# Mutating a helical minibinder against VPS54

The site on vacuolar protein sorting-associated protein 54 (VPS54) posed a problem of mixed chemistry. Its helices displayed leucine, isoleucine and methionine side chains among amides, histidines and positive charges. A partner had to cover the greasy surface without stripping water from polar groups and leaving them unpaired.

Target sequence: MNIILIIFPYQYEVKAPVPSACFRNICKQMAKMHEAIIDLLPEEQTQMLFLRINASYKLHLKKQLSHLNVINDGGPQNGLVTADVAFYTGNLQALKGLKDLDLNMAEIWEQKR

Starting binder, 78 residues with two helices: MEEEEEEEEEEEEEEEERERAEKFVKKFEKTLEKFLKKIIEEFKKGDGTGSPDEAEEIIEELADFFENWFEAADEALQ

The predicted pose of the binder on its target:
Amino acid sequence: MNIILIIFPYQYEVKAPVPSACFRNICKQMAKMHEAIIDLLPEEQTQMLFLRINASYKLHLKKQLSHLNVINDGGPQNGLVTADVAFYTGNLQALKGLKDLDLNMAEIWEQKR
Amino acid sequence: MEEEEEEEEEEEEEEEERERAEKFVKKFEKTLEKFLKKIIEEFKKGDGTGSPDEAEEIIEELADFFENWFEAADEALQ
Repeated sequence: MNIILIIFPYQYEVKAPVPSACFRNICKQMAKMHEAIIDLLPEEQTQMLFLRINASYKLHLKKQLSHLNVINDGGPQNGLVTADVAFYTGNLQALKGLKDLDLNMAEIWEQKR
Repeated sequence: MEEEEEEEEEEEEEEEERERAEKFVKKFEKTLEKFLKKIIEEFKKGDGTGSPDEAEEIIEELADFFENWFEAADEALQ
């Protein structure tokens, strides 16, 4: 089992669709970072930071799903992805001052032929 | 005996991969914590506002950190 399966554990069936432990920790660190910096740094630059983070997350998640041939078919692998995405978007939506984030995750399922 | 030895080697390889992945995540946590401590120390002293240039530099470093970390996770597939 390699590093990617701990961070993006989408190759294996999981009996309960819960966010992966590593990914949940990353989201918690992002919330902790937001709390620490929102009152210390300019709001515009804080928002730009999260715009860049979100764009990078979507890009790399899309790459991972394409590489692993995980499709939006309602199966067990799809359920784990859906749970992680929901956890991520819910955490980002709760953060103050991030109203312009593009949290539409439909594009992560677009696979090149 | 030979079959048991092969199973032990596979278990050791899996444990080593898990340890590397845990270190990769821990490195993320430690690096982010250092950034946050630096920000708190430098900007809290200035009444909660730092210079725009310093803020921009820190934001760029943080954005690069997240982007590089996600990219490193991708490279583990290849």

All structures and binding effects described here were computed, and none was measured in an experiment. A script chose the mutations, and each mutant was compared with the best design so far, called the reference.

## E17Y, R18K, L62F, E67M

This mutant was predicted to bind far less tightly than the starting binder and could not be placed reliably on the target. Binder Leu62 had rested against target Met33 and Leu49, and binder Glu67 had paired with target Arg52. Crowding or loss of that salt bridge may have contributed. The starting binder remained the reference.

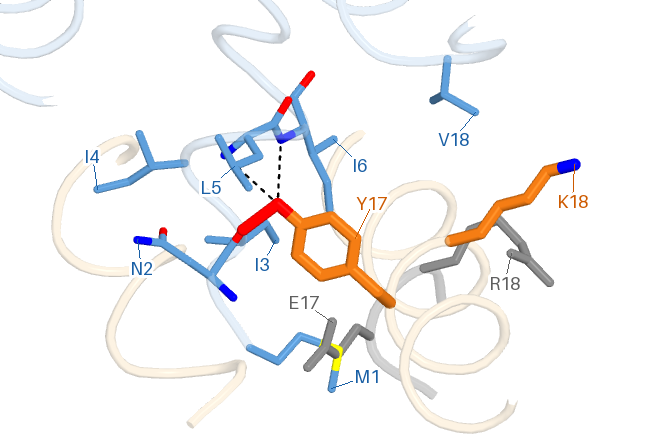
E17Y and R18K near target Asn2 and Ile6, with old side chains gray, new ones orange and target residues blue. Each close-up shows one of several predicted models, with close polar atoms joined by dashes; the description keeps to bonds found in a majority of the models.

## E29H, I39F, I40W, I59M

Following these mutations, modelled binding was much weaker, with no dependable pose. Binder Ile39 and Ile59 had both met target Leu41, while binder Glu29 had hydrogen-bonded to target Asn25. Bulkier or more flexible replacements for the isoleucines perhaps fitted poorly. None was kept.

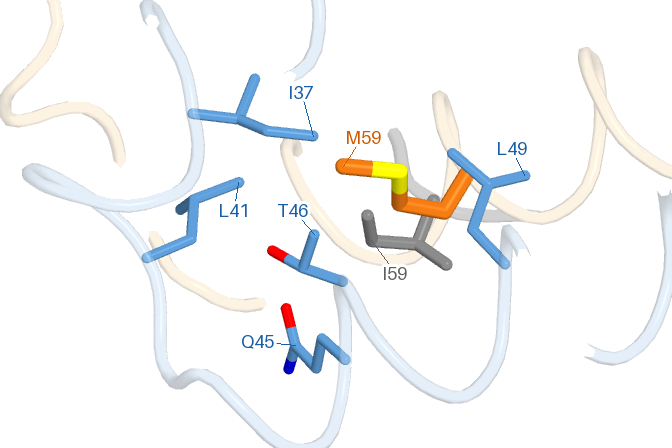
I59M beside target Leu41, Gln45 and Leu49.

## M1S, V25H, A63L, F65H

In this mutant, predicted recognition of the target improved. Binder Val25 had touched only target Cys22, whereas histidine also reached Ala21 and Asn25, making a backbone hydrogen bond with the latter. Binder Leu63 extended alanine's contact with target Arg52 to Ile53. Binder His65 hydrogen-bonded to target Gln29, where phenylalanine had lacked a steady partner, and binder residue 1 stayed out of contact.

Histidine offers both a flat ring and polar nitrogens, which plausibly suited this amide-rich surface. Elsewhere, binder Glu29 gained a salt bridge to target Lys28, while binder Phe28 lost its packing. All four mutations entered the reference, their separate contributions unresolved.

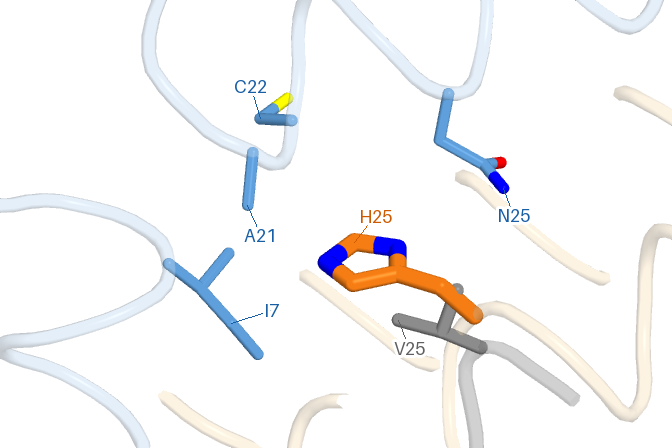
V25H beside target Ala21, Cys22 and Asn25.

## E33M, P52I, I59V, F66W

Introduced into the new reference, these mutations produced a large predicted loss in binding and left the pose uncertain. Binder Phe66 had nestled among target Ile26, Gln29, Met30, Met33 and Ile53, where tryptophan may have been too large. E33M also removed the charge that paired with target Lys32. The set was dropped.

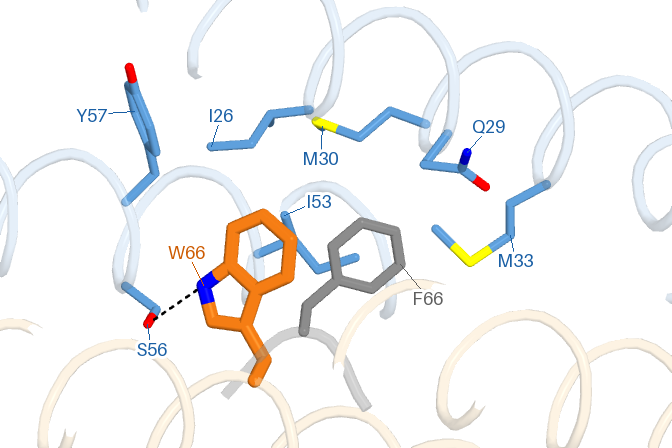
F66W among target Ile26, Met30, Met33 and Ile53.

## E13R, G50L, W69Y, Q78N

Computed binding strength for this mutant was higher than for the reference. Binder Trp69 had lain against target Cys22, Asn25 and Ile26. Tyrosine instead hydrogen-bonded to target Asn25 and packed against Ile26 and Gln29. In the binder's loop, Leu50 reached target Leu40, which glycine had not. Binder Arg13 found no steady partner, and binder Asn78 only grazed target His67.

A ring with a hydroxyl and extra hydrophobic cover could both have helped, although binder Phe43 and Ala55 lost contacts with target Leu41 and Pro42, respectively. This mutant became the reference.

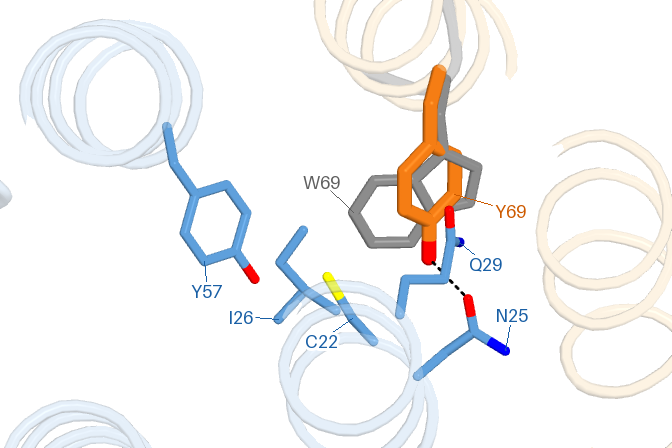
W69Y beside target Asn25, Ile26 and Gln29.

## E11Q, E22P, H65E, E71Q

This mutant was expected to bind far less tightly than the reference, and no trustworthy pose emerged. Proline lacks a backbone amide hydrogen and may have disrupted the binder's first helix. H65E also replaced the histidine bonded to target Gln29. The reference stood.

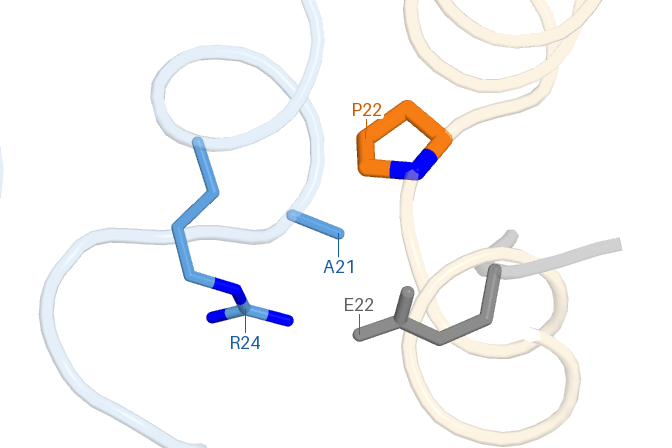
E22P, overlaid on the reference pose, near target Ala21 and Arg24.

## E11W, F43W, Y69S, A73K

After these mutations, the binder was predicted to bind much more weakly, in no well-defined position. Serine was probably too short to reproduce binder Tyr69's contacts with target Asn25, Ile26 and Gln29. The mutant also enlarged binder Phe43 and Ala73, which had faced target Leu40 and Gln64, respectively. It was discarded.

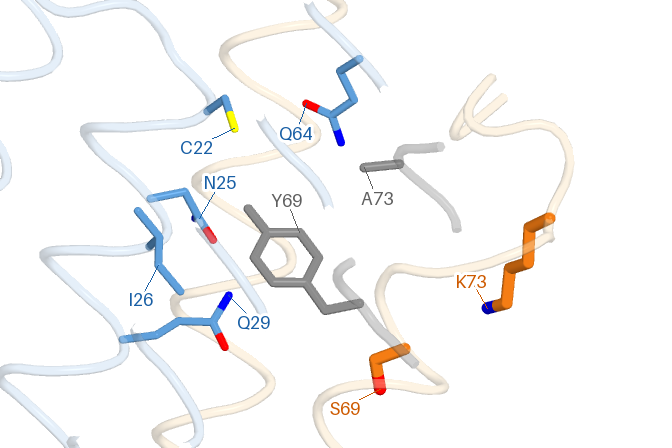
Y69S and A73K, overlaid on the reference pose, with target Asn25, Ile26, Gln29 and Gln64.

## E11V, R18K, E29R, L77D

Modelled recognition of the target was poorer in this mutant. Binder Arg29 kept the hydrogen bond to target Asn25 but lost glutamate's salt bridges to Lys28 and Lys32. Binder Asp77 gave up leucine's hold on target Gln64, His67 and Leu68. A positive charge facing lysines and a carboxylate replacing a hydrocarbon were both plausible costs, and nothing was retained.

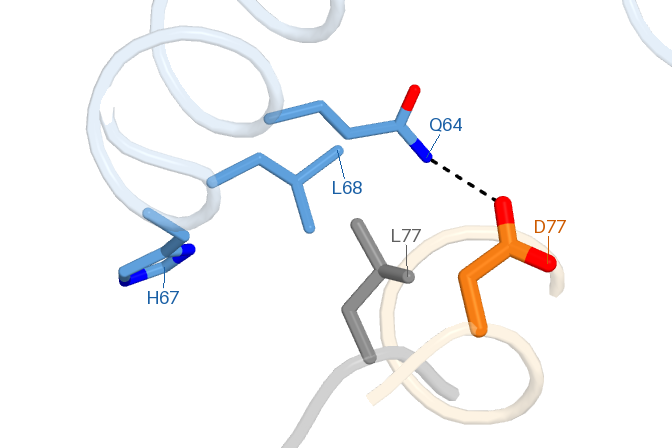
L77D near target Gln64, His67 and Leu68.

## E14Y, R18I, F43I, F66Q

Placed in the reference, these mutations caused a large loss in computed binding. Binder Gln66 hydrogen-bonded to target Gln29 and still touched Met33 and Ile53, but lost phenylalanine's contacts with Ile26 and Met30. A polar side chain probably filled this greasy hollow poorly. New packing between binder Tyr14 and target Tyr12 did not rescue the mutant.

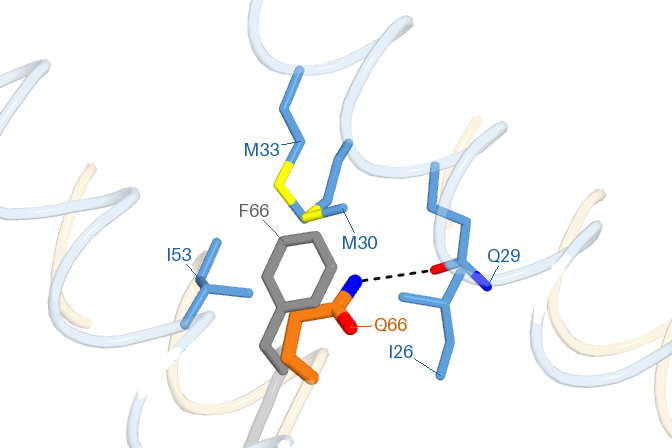
F66Q among target Ile26, Gln29, Met30, Met33 and Ile53.

## F28E, I40Q, Y69F, D74L

Predicted binding strength for this mutant was far below the reference. Binder Phe69, lacking the hydroxyl, lost the hydrogen bond to target Asn25. Binder Leu74 lay against target His60, Lys63 and Gln64 but could not make aspartate's hydrogen bonds. Binder Phe28 and Ile40 had scarcely met the target, so their polar replacements may instead have affected the binder's fold.

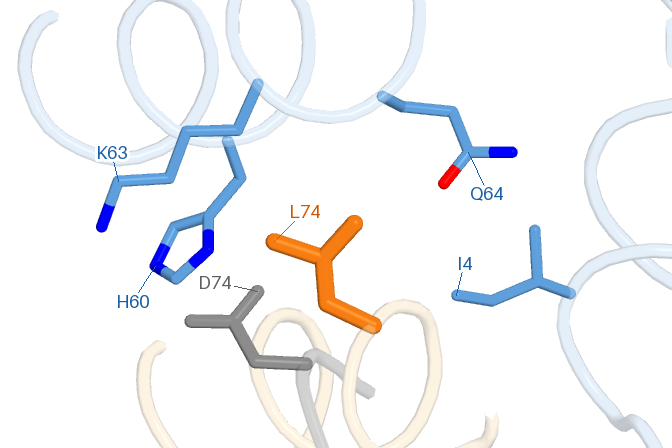
D74L beside target His60, Lys63 and Gln64.

## K26Y, F66Y, E67Y, F70S

This mutant was modelled as binding far less tightly, and its placement was unreliable. Binder Phe70 had spanned target Ile26, Ile53, Ser56, Tyr57 and His60, a surface serine could hardly cover. F66Y added a hydroxyl at a mostly nonpolar site, while E67Y replaced a hydrogen-bonding partner of target Ser56 and His60.

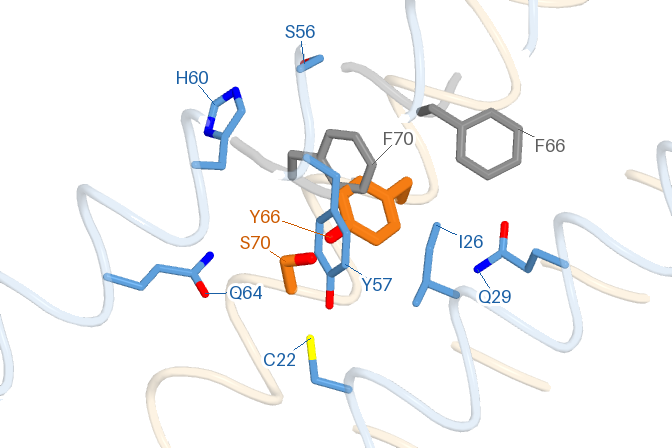
F66Y and F70S, overlaid on the reference pose, near target Ile26, Gln29, Tyr57 and His60.

## E56A, L63W, F70W, E71D

Following these mutations, predicted binding weakened. Binder Trp63 kept target Arg52 but exchanged Leu49 for Ile53 and Ser56. Binder Trp70 reached target Phe8 and kept Tyr57 and His60, but lost Ile26, Ile53 and Ser56. The larger rings may have disturbed the nearby fit, since binder Tyr69 also lost its hydrogen bond. The reference was unchanged.

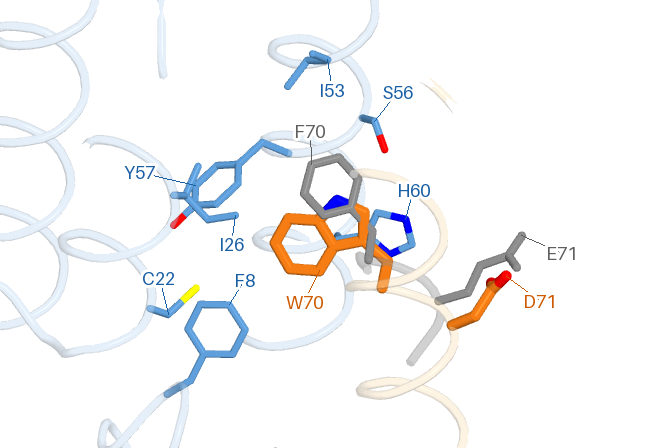
F70W and E71D near target Phe8, Tyr57 and His60.

## H25N, I58V, E67D, D74L

In this mutant, computed recognition was poorer than in the reference. Asparagine at binder position 25 touched only target Asn25, giving up Ala21 and Cys22. Binder Asp67 still bonded to target Ser56 but no longer to His60, perhaps for lack of reach. D74L again removed the hydrogen bonds to target His60 and Gln64.

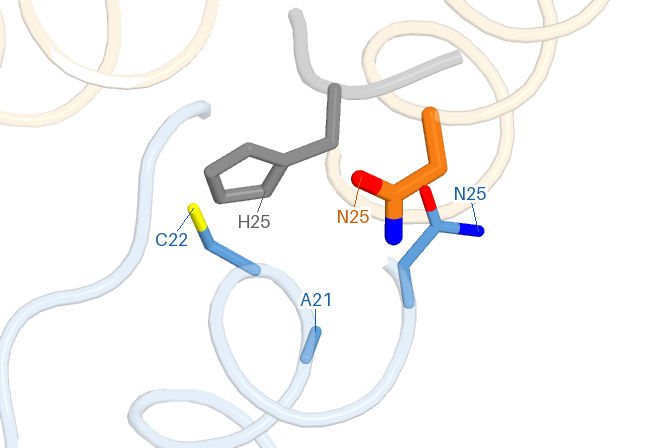
H25N beside target Ala21, Cys22 and Asn25.

## H25Q, L62Y, F66L, D74N

Added to the reference, these mutations produced a large predicted loss in binding. The pose shifted, and binder Glu29 lost its salt bridges. Binder Leu66 retained only target Ile53, which binder Tyr62 now also touched in place of target Ile37. Binder Asn74 preserved the hydrogen bonds to target His60 and Gln64, so altered central packing seemed the likelier cause.

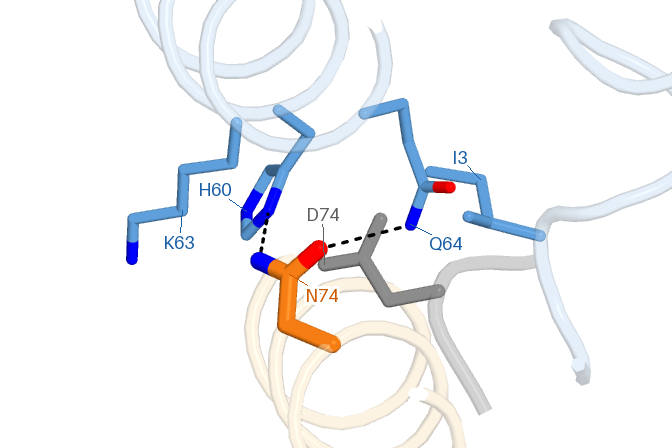
D74N beside target His60, Lys63 and Gln64.

## E14K, L36A, L50D, L77R

Modelled binding strength for this mutant was much lower, with no settled pose. Binder Leu36 had covered target Lys32, Met33 and Ala36, while binder Leu50 and Leu77 had met target Leu40 and Leu68, respectively. Shrinking or charging these binder leucines probably removed hydrophobic contact along the whole site.

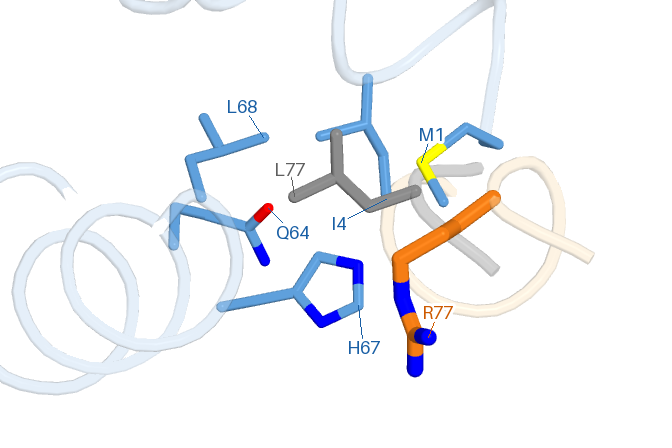
L77R near target Gln64, His67 and Leu68.

## E22L, L36Y, F70Y, E71Q

This mutant was predicted to bind far less tightly than the reference, and its contacts could not be assigned. Binder Glu22 and Glu71 had only brushed the target, whereas binder Leu36 and Phe70 had packed closely, against target Met33 and Tyr57 among others. Those sites may have lacked room or a polar partner for tyrosine.

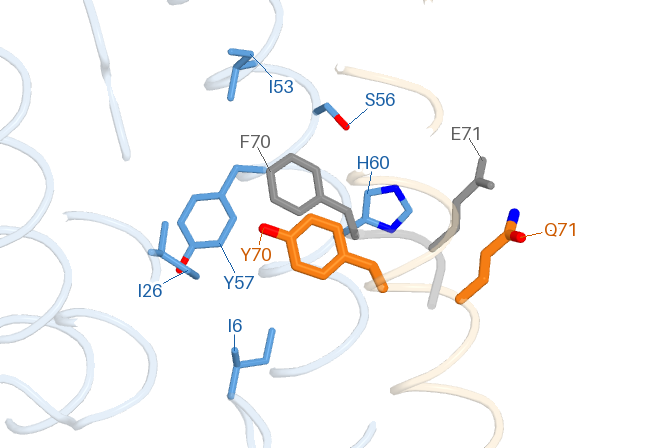
F70Y and E71Q near target Ile53, Ser56, Tyr57 and His60.

## E14K, L32M, L36N, F66Y

With these mutations, computed binding became much weaker. Binder Tyr66 kept most of phenylalanine's packing and hydrogen-bonded to the backbone of target Gln29 and Met30. Binder Met32 still met target Gln29, but binder Asn36 lost target Lys32 and Met33. The new bonds may not have repaid the cost of burying a hydroxyl and losing leucine's cover.

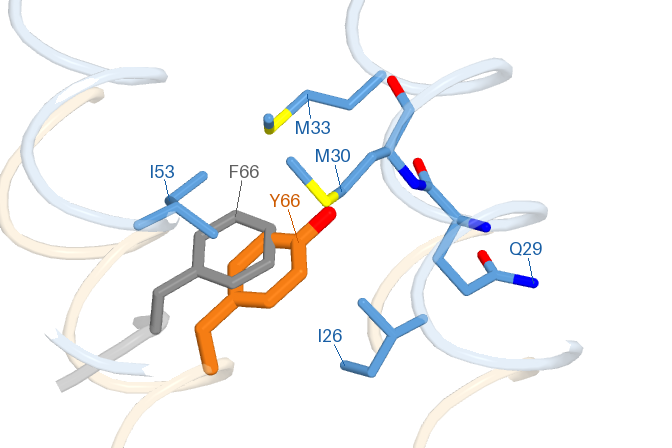
F66Y among target Gln29, Met30, Met33 and Ile53.

## L32K, L50V, E71R, L77F

Predicted recognition was far poorer in this mutant, which had no reliable pose. Binder Leu32 had lain on target Gln29, so lysine there may have been repelled by nearby target Lys28 and Lys32. L50V and L77F kept hydrophobic character but changed the shapes offered to target Leu40 and Leu68.

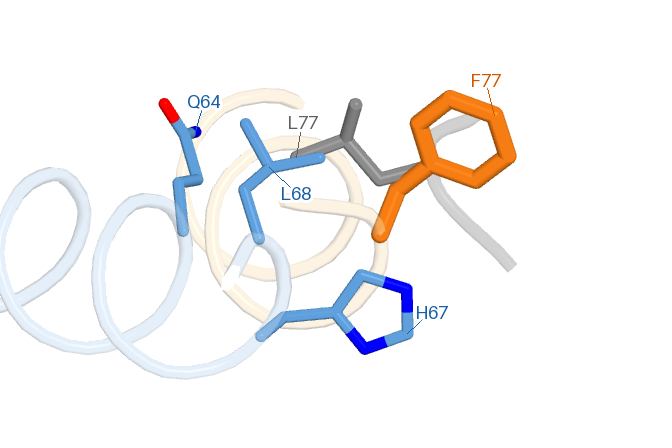
L77F, overlaid on the reference pose, near target Gln64, His67 and Leu68.

## K26L, E67Y, F70N, N78Q

Introduced into the reference, these mutations lowered predicted binding. Binder Tyr67 leaned on target Ser56 without glutamate's hydrogen bonds. Binder Asn70 bonded to that serine and still touched target His60, but lost Ile26, Ile53 and Tyr57. The new polar contact apparently did not make up for these losses, and the set was not kept.

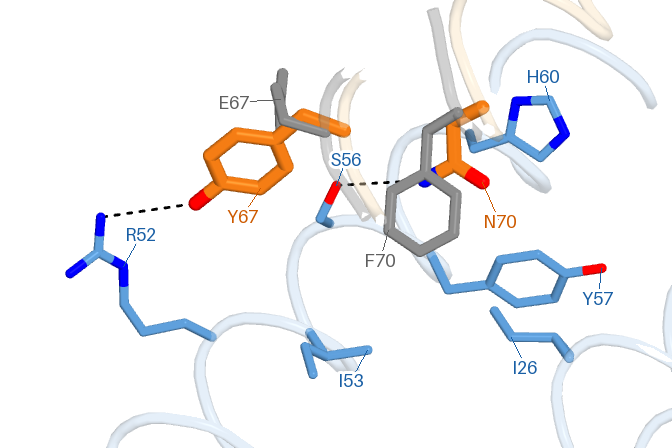
F70N and E67Y near target Ile53, Ser56, Tyr57 and His60.

## The resulting design

The best design carried M1S, V25H, A63L and F65H together with E13R, G50L, W69Y and Q78N. It was predicted to bind far better than the starting binder, with a confidently modelled interface.

Final sequence: SEEEEEEEEEEEREEEERERAEKFHKKFEKTLEKFLKKIIEEFKKGDGTLSPDEAEEIIEELLDHFENYFEAADEALN

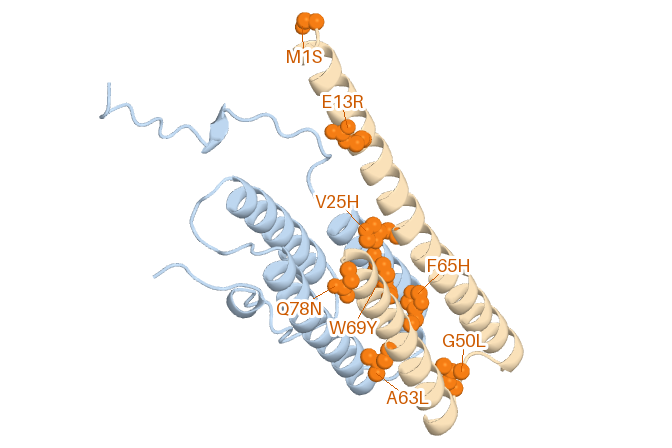
The final complex, with the target pale blue, the binder pale orange and side chains that differ from the start as orange spheres.

## What this target wants from a binder

Because mutations came in groups, preferences at single positions remained inferences. The predictions favored a hydrophobic center, with binder Phe66 among target Ile26, Met30, Met33 and Ile53, and binder Phe70 reaching target Tyr57 and His60. Aliphatic binder residues Leu32, Leu36, Ile59, Leu62 and Leu63 extended this patch. At its ends, binder Phe43 and Leu50 covered target Leu40, and binder Leu77 met target His67 and Leu68.

Around that center, the predictions favored matched polar groups. Binder His25, His65 and Tyr69 supplied polar rings beside target Asn25 and Gln29. Binder Glu29 and Glu33 faced target Lys28 and Lys32, while binder Glu67 and Asp74 shared hydrogen bonding to target Ser56, His60 and Gln64.

The predictions disfavored every set that replaced binder Phe66 or Phe70, even with another aromatic residue. They also argued against shrinking or charging the interface leucines, placing positive charge near the target's lysines, removing the peripheral hydrogen bonds, and putting proline within a helix.